The target was a bacterial virulence factor domain-containing protein, or possibly one domain of it: MQEFLARISQRRAASRSGRLRGSGILTRYQILYWKTVPAQVKVFPESGRPLTRLMPDRFQAEIDRMAMEQGLAGTDDYLNQWQWTAKLERSGNPAQVLEALIQELEAEWNSRSSE

The starting binder was a nanobody (VHH), numbered sequentially along its chain: QVQLQESGGGLVQAGGSLRLSCAASERSDRIKFTGWFRQGPGKEREFAAAIRLSDGSTYYADSVKGRFTISRDNDKNTVYLQMNSLKPDDTAVYYCAAMELPYPELVRFSEFYDYWGQGTQVTVSS

A model of the two together, with the target as the first chain:
Amino acid sequence: MQEFLARISQRRAASRSGRLRGSGILTRYQILYWKTVPAQVKVFPESGRPLTRLMPDRFQAEIDRMAMEQGLAGTDDYLNQWQWTAKLERSGNPAQVLEALIQELEAEWNSRSSE
Amino acid sequence: QVQLQESGGGLVQAGGSLRLSCAASERSDRIKFTGWFRQGPGKEREFAAAIRLSDGSTYYADSVKGRFTISRDNDKNTVYLQMNSLKPDDTAVYYCAAMELPYPELVRFSEFYDYWGQGTQVTVSS
Repeated sequence: MQEFLARISQRRAASRSGRLRGSGILTRYQILYWKTVPAQVKVFPESGRPLTRLMPDRFQAEIDRMAMEQGLAGTDDYLNQWQWTAKLERSGNPAQVLEALIQELEAEWNSRSSE
Repeated sequence: QVQLQESGGGLVQAGGSLRLSCAASERSDRIKFTGWFRQGPGKEREFAAAIRLSDGSTYYADSVKGRFTISRDNDKNTVYLQMNSLKPDDTAVYYCAAMELPYPELVRFSEFYDYWGQGTQVTVSS
């Protein structure tokens, strides 16, 4: 269930080891999933409120489609599929991390859909 | 940068009424729901009510249904909670919160709300 999500998070954390050094800032973040579909990205600045961004509308449409197709709409099983990842860290300031995560999640999703 | 500010809390006798307001600092198309949560002494924060800003659909906890009414004024970026027939058990800090996710099934769960006010105290004496 979470191995796909873990592989995504692990790939991002391990990629570019030692070659890409940001401004020296590490930003904490979490991703909200429904099953394997990313829905929202949350990043945590050193001070102040978290910054959030919904994934594009097609992700919401996919959650709706999967929920209806699998008979989950209106059930406890549907609600149980909503999960935040653990808090992870990534080089970059909060805005940079937020934009990078959105683009990487979109790219990963597009590669799944094109197969 | 939406900021939420609650007002209208205070001390009231049992059976009385209060009206809470939640003003948002700016209009945001990202916000789909505004809701109220409350935390009584020694208790966990619990859902009270929510409203969908697009169509005015309302959602209530069983403990307040029939006594509380949530409403909105989108032109003023303000949501109201009219609390009638107040009981000592309604004593709590009331928090306004806003949610960007468009799923009404999630409105009662605080972990899905993205913006929170500082809270306003409501005390109901017997």

All structures and changes in binding were computed predictions, and none was confirmed by measurement.

The first step made two substitutions in the binder's CDR3, E100L and Y115N. E100 had hydrogen-bonded to target T52, while Y115 had only grazed target R49 and T52. The pair was predicted to enhance binding, and the variant became the incumbent, the design on which further substitutions were made. L100 packed against target T52 and L54, and N115 brushed target R49. Elsewhere, binder Y103 gained hydrogen bonds to target D64 and the Q60 backbone, binder Q1 settled against target L51, and binder L101 lost contact with target L32. Leucine probably suited the partly nonpolar T52 and L54 surface better than a carboxylate, although neither substitution was tested alone.

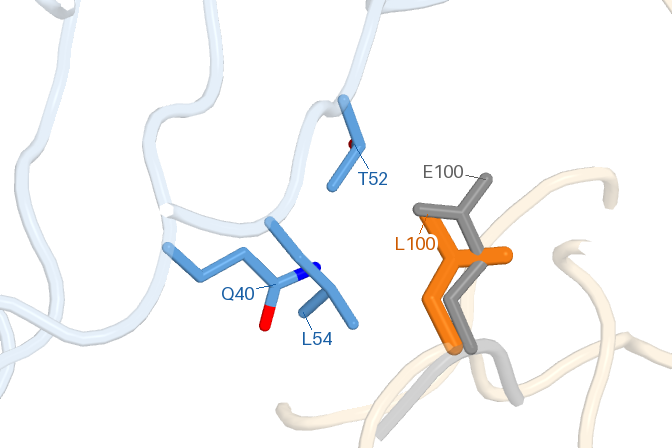
E100L beside target Q40, T52 and L54, with the old side chain in gray, the new one in orange and target residues in blue. In every panel, a dashed line is a polar contact in that particular model; the discussion ignores those that don't recur across predictions.

The second step combined Y113T and D114S in CDR3. Y113 had lightly touched target K42, whereas D114 had formed a salt bridge with that lysine and both hydrogen-bonded to and rested against target T52. Predicted affinity fell sharply, and the incumbent was kept. The variant could not be placed reliably on the target. Loss of the salt bridge was a plausible cause, but removal of the tyrosine may also have mattered.

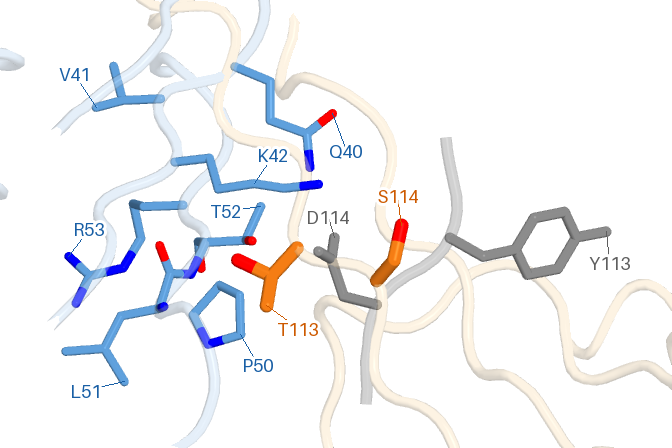
D114S and Y113T near target Q40, K42 and T52, with the variant overlaid on the earlier pose.

The third step paired F112D with N115R, both in CDR3. F112 had packed against target L32 and W82, and N115 had made marginal contact with target R49. The predicted affinity trailed far behind that of the incumbent, and both substitutions were discarded. No dependable binding mode emerged. Aspartate would have put a charge against a hydrophobic patch, and arginine might have repelled target R49.

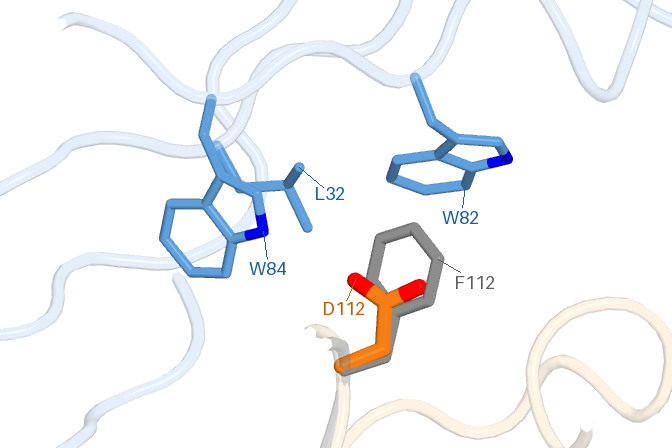
F112D near target L32, W82 and W84, with the variant superimposed on the earlier pose.

The fourth step replaced two CDR3 leucines through L100F and L106I. L100 had lain against target T52 and L54, and L106 against target W82. The prediction was for greatly reduced binding, so neither was adopted. The geometry of the complex was uncertain. Both new side chains were hydrophobic, which suggested a problem of size or shape at one or both sites.

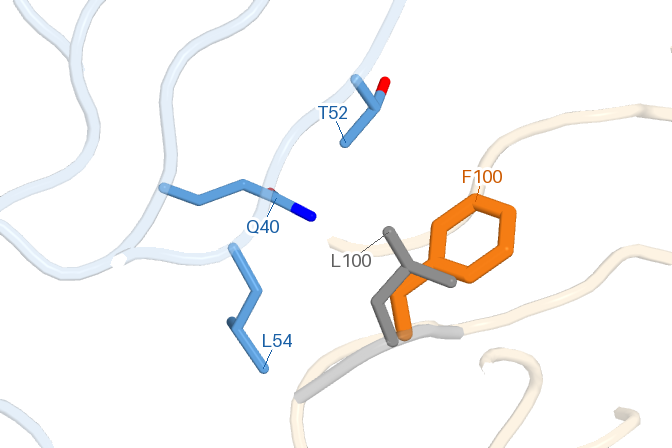
L100F with target Q40, T52 and L54.

The fifth step introduced L101A and F112Y in CDR3. L101 had contacted target L54, and F112 had covered target L32 and W82. Computed affinity went steeply down, leaving the incumbent in place. The variant had no well-defined position on the target. Alanine may have left a gap, or the tyrosine hydroxyl may have fitted poorly among nonpolar groups.

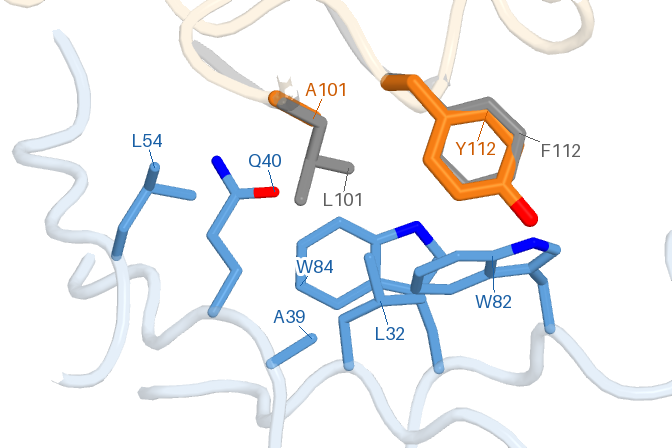
F112Y and L101A near target L32, L54 and W82, with the variant laid over the earlier pose.

The sixth step made L106I alone, changing the leucine that lay against target W82. The modelled affinity fell far short of the incumbent's, and leucine was retained. No reliable contacts could be assigned. Isoleucine has the same mass as leucine but branches closer to the backbone, which may have spoiled the fit against the tryptophan or altered the loop. This substitution could therefore account for the fourth outcome, leaving the effect of L100F unresolved.

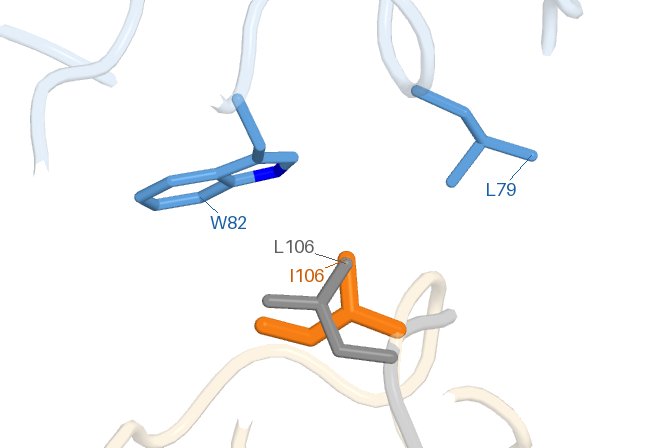
L106I with target L79 and W82.

The seventh step made E105F in CDR3, where the glutamate had only skimmed target Y78 and L79. It was predicted to weaken binding greatly and was rejected. No convincing complex was obtained, and the slight original contacts did not explain so large a loss.

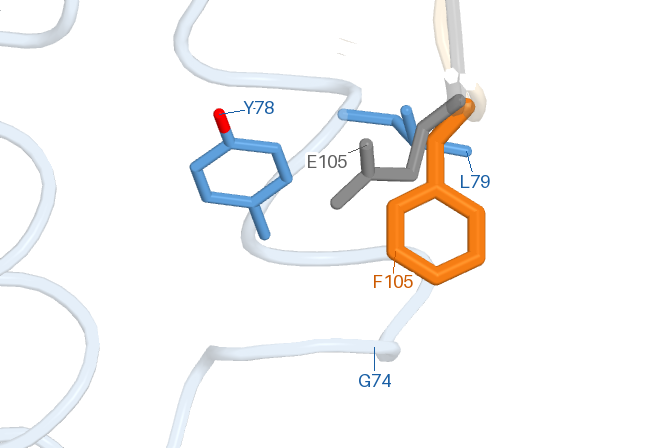
E105F with target G74, Y78 and L79.

The eighth step combined L106R and Y113V. L106 had packed against target W82, and Y113 had sat just within reach of target K42. Predicted affinity dropped markedly, and the incumbent stood. The variant's placement was unresolved. A long, charged arginine probably could not reproduce the fit of leucine, although a contribution from Y113V could not be excluded.

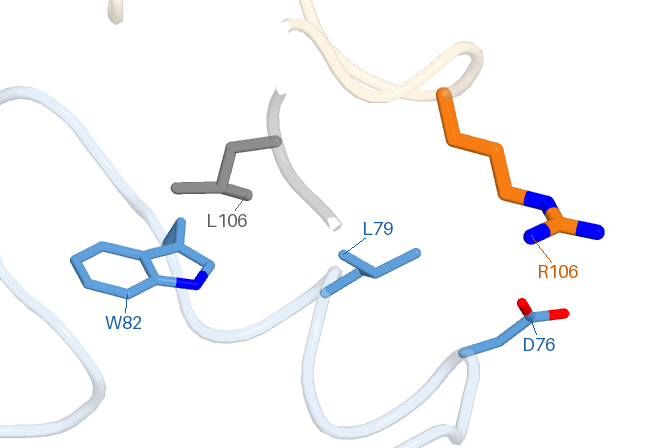
L106R near target D76, L79 and W82, with the variant overlaid on the earlier pose.

The ninth step made L106T, again at the residue resting on target W82. The expected affinity was far below that of the incumbent, and the substitution was dropped. The model gave no trustworthy arrangement of the two proteins. Threonine is smaller and more polar than leucine and branches as isoleucine does. Together, the variants at this position suggested a need for leucine's particular shape.

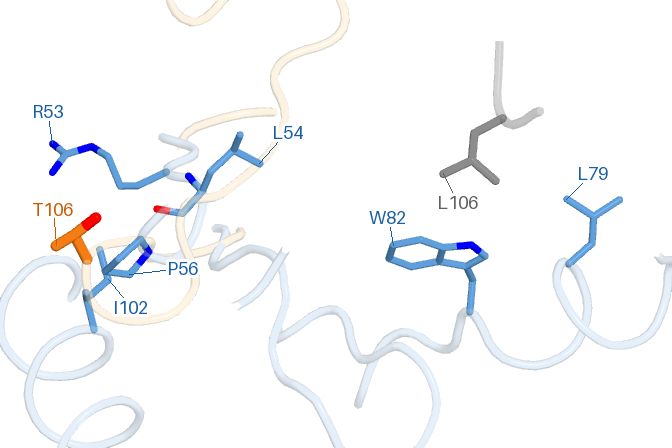
L106T with target residues including L79 and W82, with the variant superimposed on the earlier pose.

The tenth step exchanged two CDR3 aromatic residues through Y103L and F112N. Y103 had hydrogen-bonded to target D64 and the Q60 backbone while leaning on W82, and F112 had contacted target L32 and W82. The prediction was for much weaker binding, and neither substitution was carried forward. The bound orientation could not be established. Leucine cannot make the tyrosine's side-chain hydrogen bonds, and asparagine offers little nonpolar surface, so either could have been responsible.

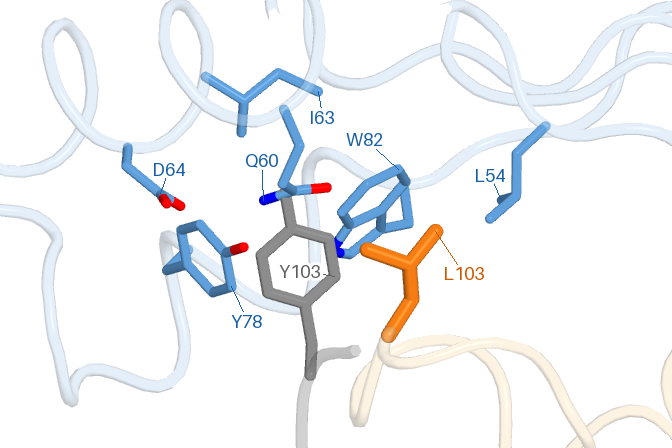
Y103L with target Q60, D64, Y78 and W82.

The eleventh step joined R30D in CDR1 with E111Q in CDR3. R30 had been close to the similarly charged target R53, and E111 had made glancing contact with target K42 and W84. Predicted affinity went up, and both substitutions entered the incumbent. D30 had no persistent target contact, while Q111 formed a backbone hydrogen bond with target W84. Binder E105 gained packing against target L79, and binder D114 lost its hydrogen bond to target T52. Relief of charge repulsion and the new backbone bond were both plausible contributors, but their effects were not separated.

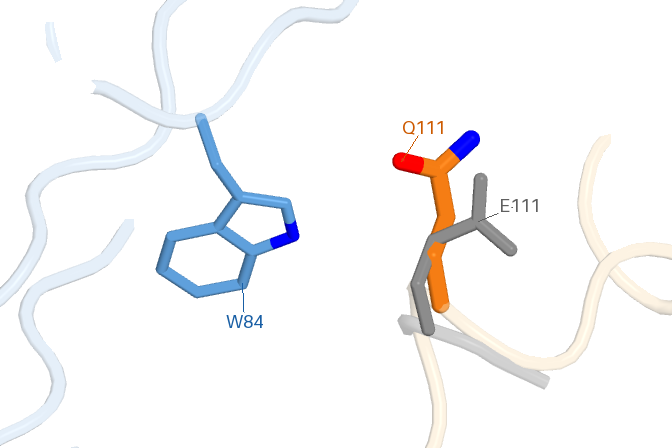
E111Q with target W84.

The twelfth step made D114E. In the new incumbent, D114 had a hydrogen bond to target Q40, a salt bridge with K42 and packing against T52. The predicted affinity conferred by glutamate trailed that of the incumbent, so aspartate stayed. E114 preserved all of these interactions, and the contacts thus did not explain the decline. The longer side chain may have been more costly to hold in position.

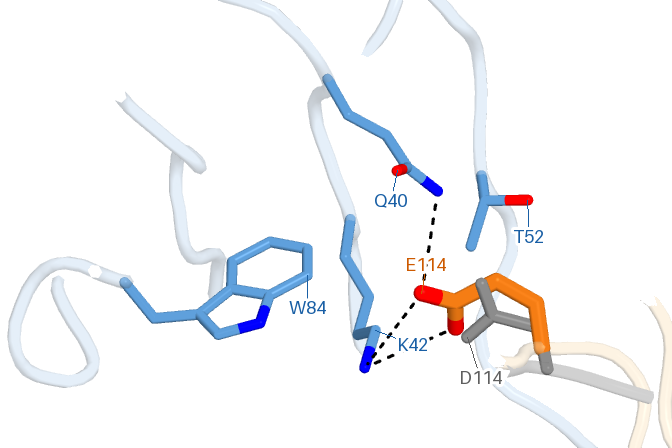
D114E with target Q40, K42, T52 and W84.

The thirteenth step paired L100N with Y103F. L100 had packed against target T52 and L54. Y103 had rested on target Q60 and W82, with hydrogen bonds to D64 and the Q60 backbone. The pair was predicted to reduce binding greatly and was set aside. N100 hydrogen-bonded to target T52 but lost the leucine's packing, while F103 lay against target Q60, I63 and W82 without hydrogen bonds. Binder L101 traded target W82 for L32 and Q40, binder P102 met target Q60, and binder E105 left target L79. The loss probably reflected poorer nonpolar contact at position 100, the missing hydroxyl at 103, or both.

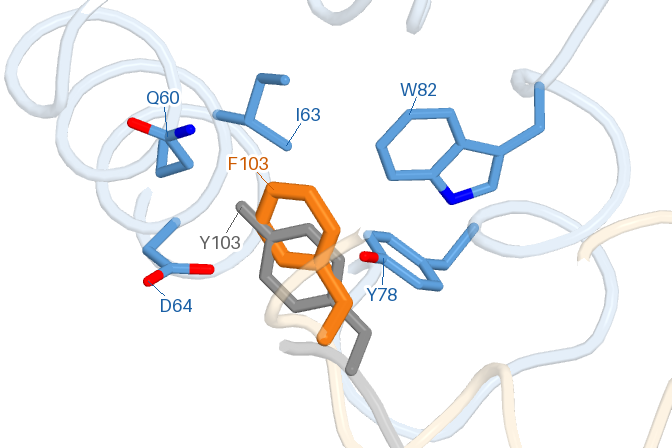
Y103F with target Q60, I63, D64 and W82.

The fourteenth step made L101I, at a leucine that by then contacted target L54 and W82. Computed affinity was sharply down, and the incumbent was unchanged. The variant found no clear docking position. As at binder position 106, branching next to the backbone may have disturbed the packing or the loop conformation.

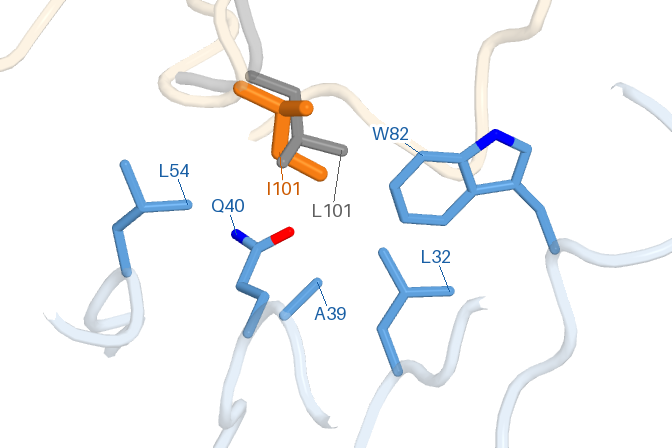
L101I with target L32, L54 and W82.

The fifteenth step combined L101W and D114H. L101 had packed against target L54 and W82, and D114 had engaged target Q40 and T52 alongside its salt bridge with K42. The modelled affinity lagged far behind the incumbent's, and both substitutions were rejected. The complex was too uncertain for contacts to be read. Tryptophan may have been too bulky, and histidine would have removed the negative charge facing target K42.

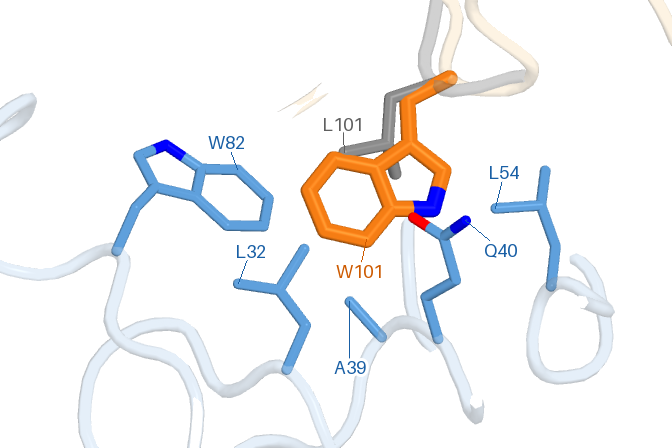
L101W near target L32, L54 and W82, with the variant laid over the earlier pose.

The sixteenth step made Y103R. The tyrosine had hydrogen-bonded to target D64 and the Q60 backbone and had packed against Q60 and W82. The substitution was predicted to enhance binding and was carried into the incumbent. R103 kept the bond to the target Q60 backbone and the contact with W82, formed a salt bridge with D64, and added hydrogen bonds to Q60 and Y78. Binder L101 and P102 gained packing against target L32 and Q60, respectively, and binder E105 hydrogen-bonded to target Y78. Arginine probably suited the site because its long stem could lie against the tryptophan while its charged tip donated hydrogen bonds, which leucine and phenylalanine could not offer.

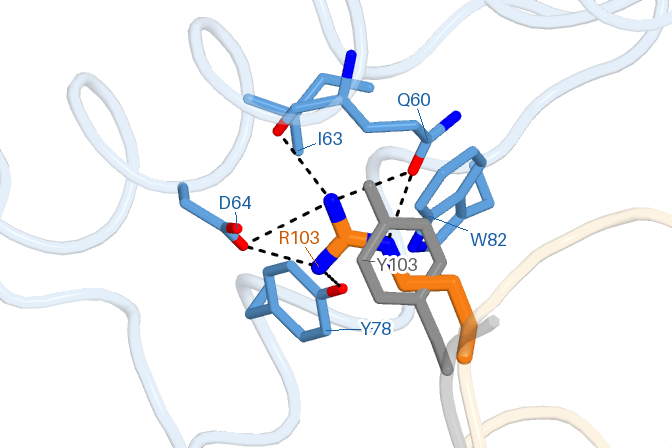
Y103R with target Q60, D64, Y78 and W82.

The seventeenth step made F112L, at the residue spanning target L32 and W82. The predicted affinity roughly equalled that of the incumbent, which kept its phenylalanine. L112 still touched target L32 but no longer packed against W82. An aromatic ring therefore appeared dispensable here, at least when replaced by another nonpolar side chain.

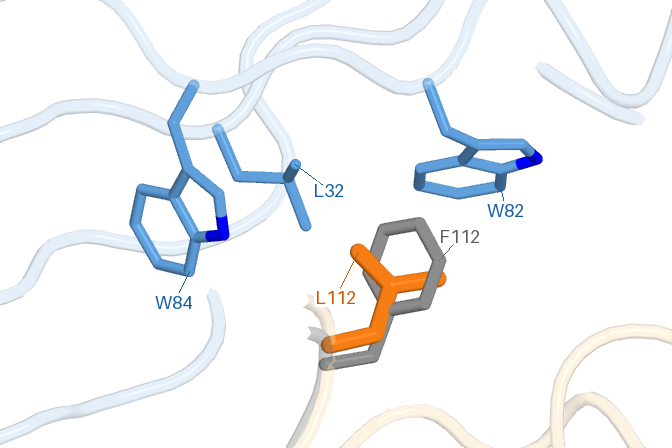
F112L with target L32, W82 and W84.

The best design overall came from the sixteenth step and carried R30D, E100L, Y103R, E111Q and Y115N. It was predicted to bind far better than the starting nanobody, and its interface was modelled with confidence. Its sequence was: QVQLQESGGGLVQAGGSLRLSCAASERSDDIKFTGWFRQGPGKEREFAAAIRLSDGSTYYADSVKGRFTISRDNDKNTVYLQMNSLKPDDTAVYYCAAMLLPRPELVRFSQFYDNWGQGTQVTVSS

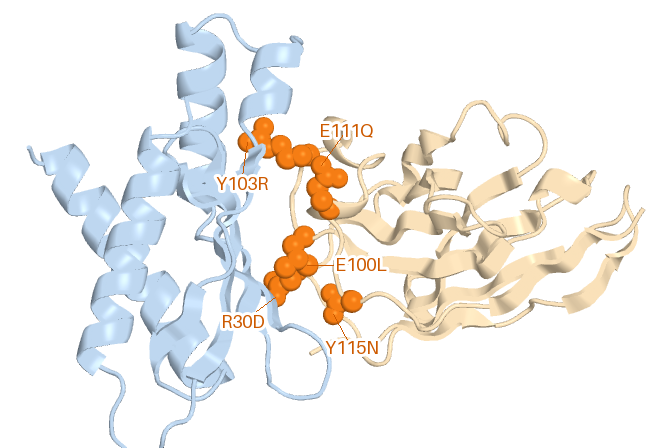
The whole final complex, with the target in pale blue, the binder in pale orange and side chains that differ from the start as orange spheres.

Taken together, the predictions favored a CDR3 that covered the target's hydrophobic L32, L54 and W82 with closely fitting nonpolar side chains. Leucine was preferred at binder positions 101 and 106, where even isoleucine was strongly disfavored. Position 112 accepted phenylalanine or leucine. Leucine at 100, against target T52 and L54, was also favored, though it was introduced only as part of a pair.

Around this core, the predictions favored complementary polar groups: arginine at binder position 103 facing target D64, Q60 and Y78, aspartate rather than glutamate at 114 facing target K42 and Q40, and glutamate rather than phenylalanine at 105 beside target Y78 and L79. Backbone hydrogen bonds from binder Q111 and W116 to target W84 and R49, respectively, supplemented these contacts. On the weaker evidence of paired substitutions, the predictions also argued against polar residues at binder positions 100 and 112, much smaller or larger residues at 101, loss of hydrogen bonding at 103 or of charge at 114, and positive charges near target R49 and R53.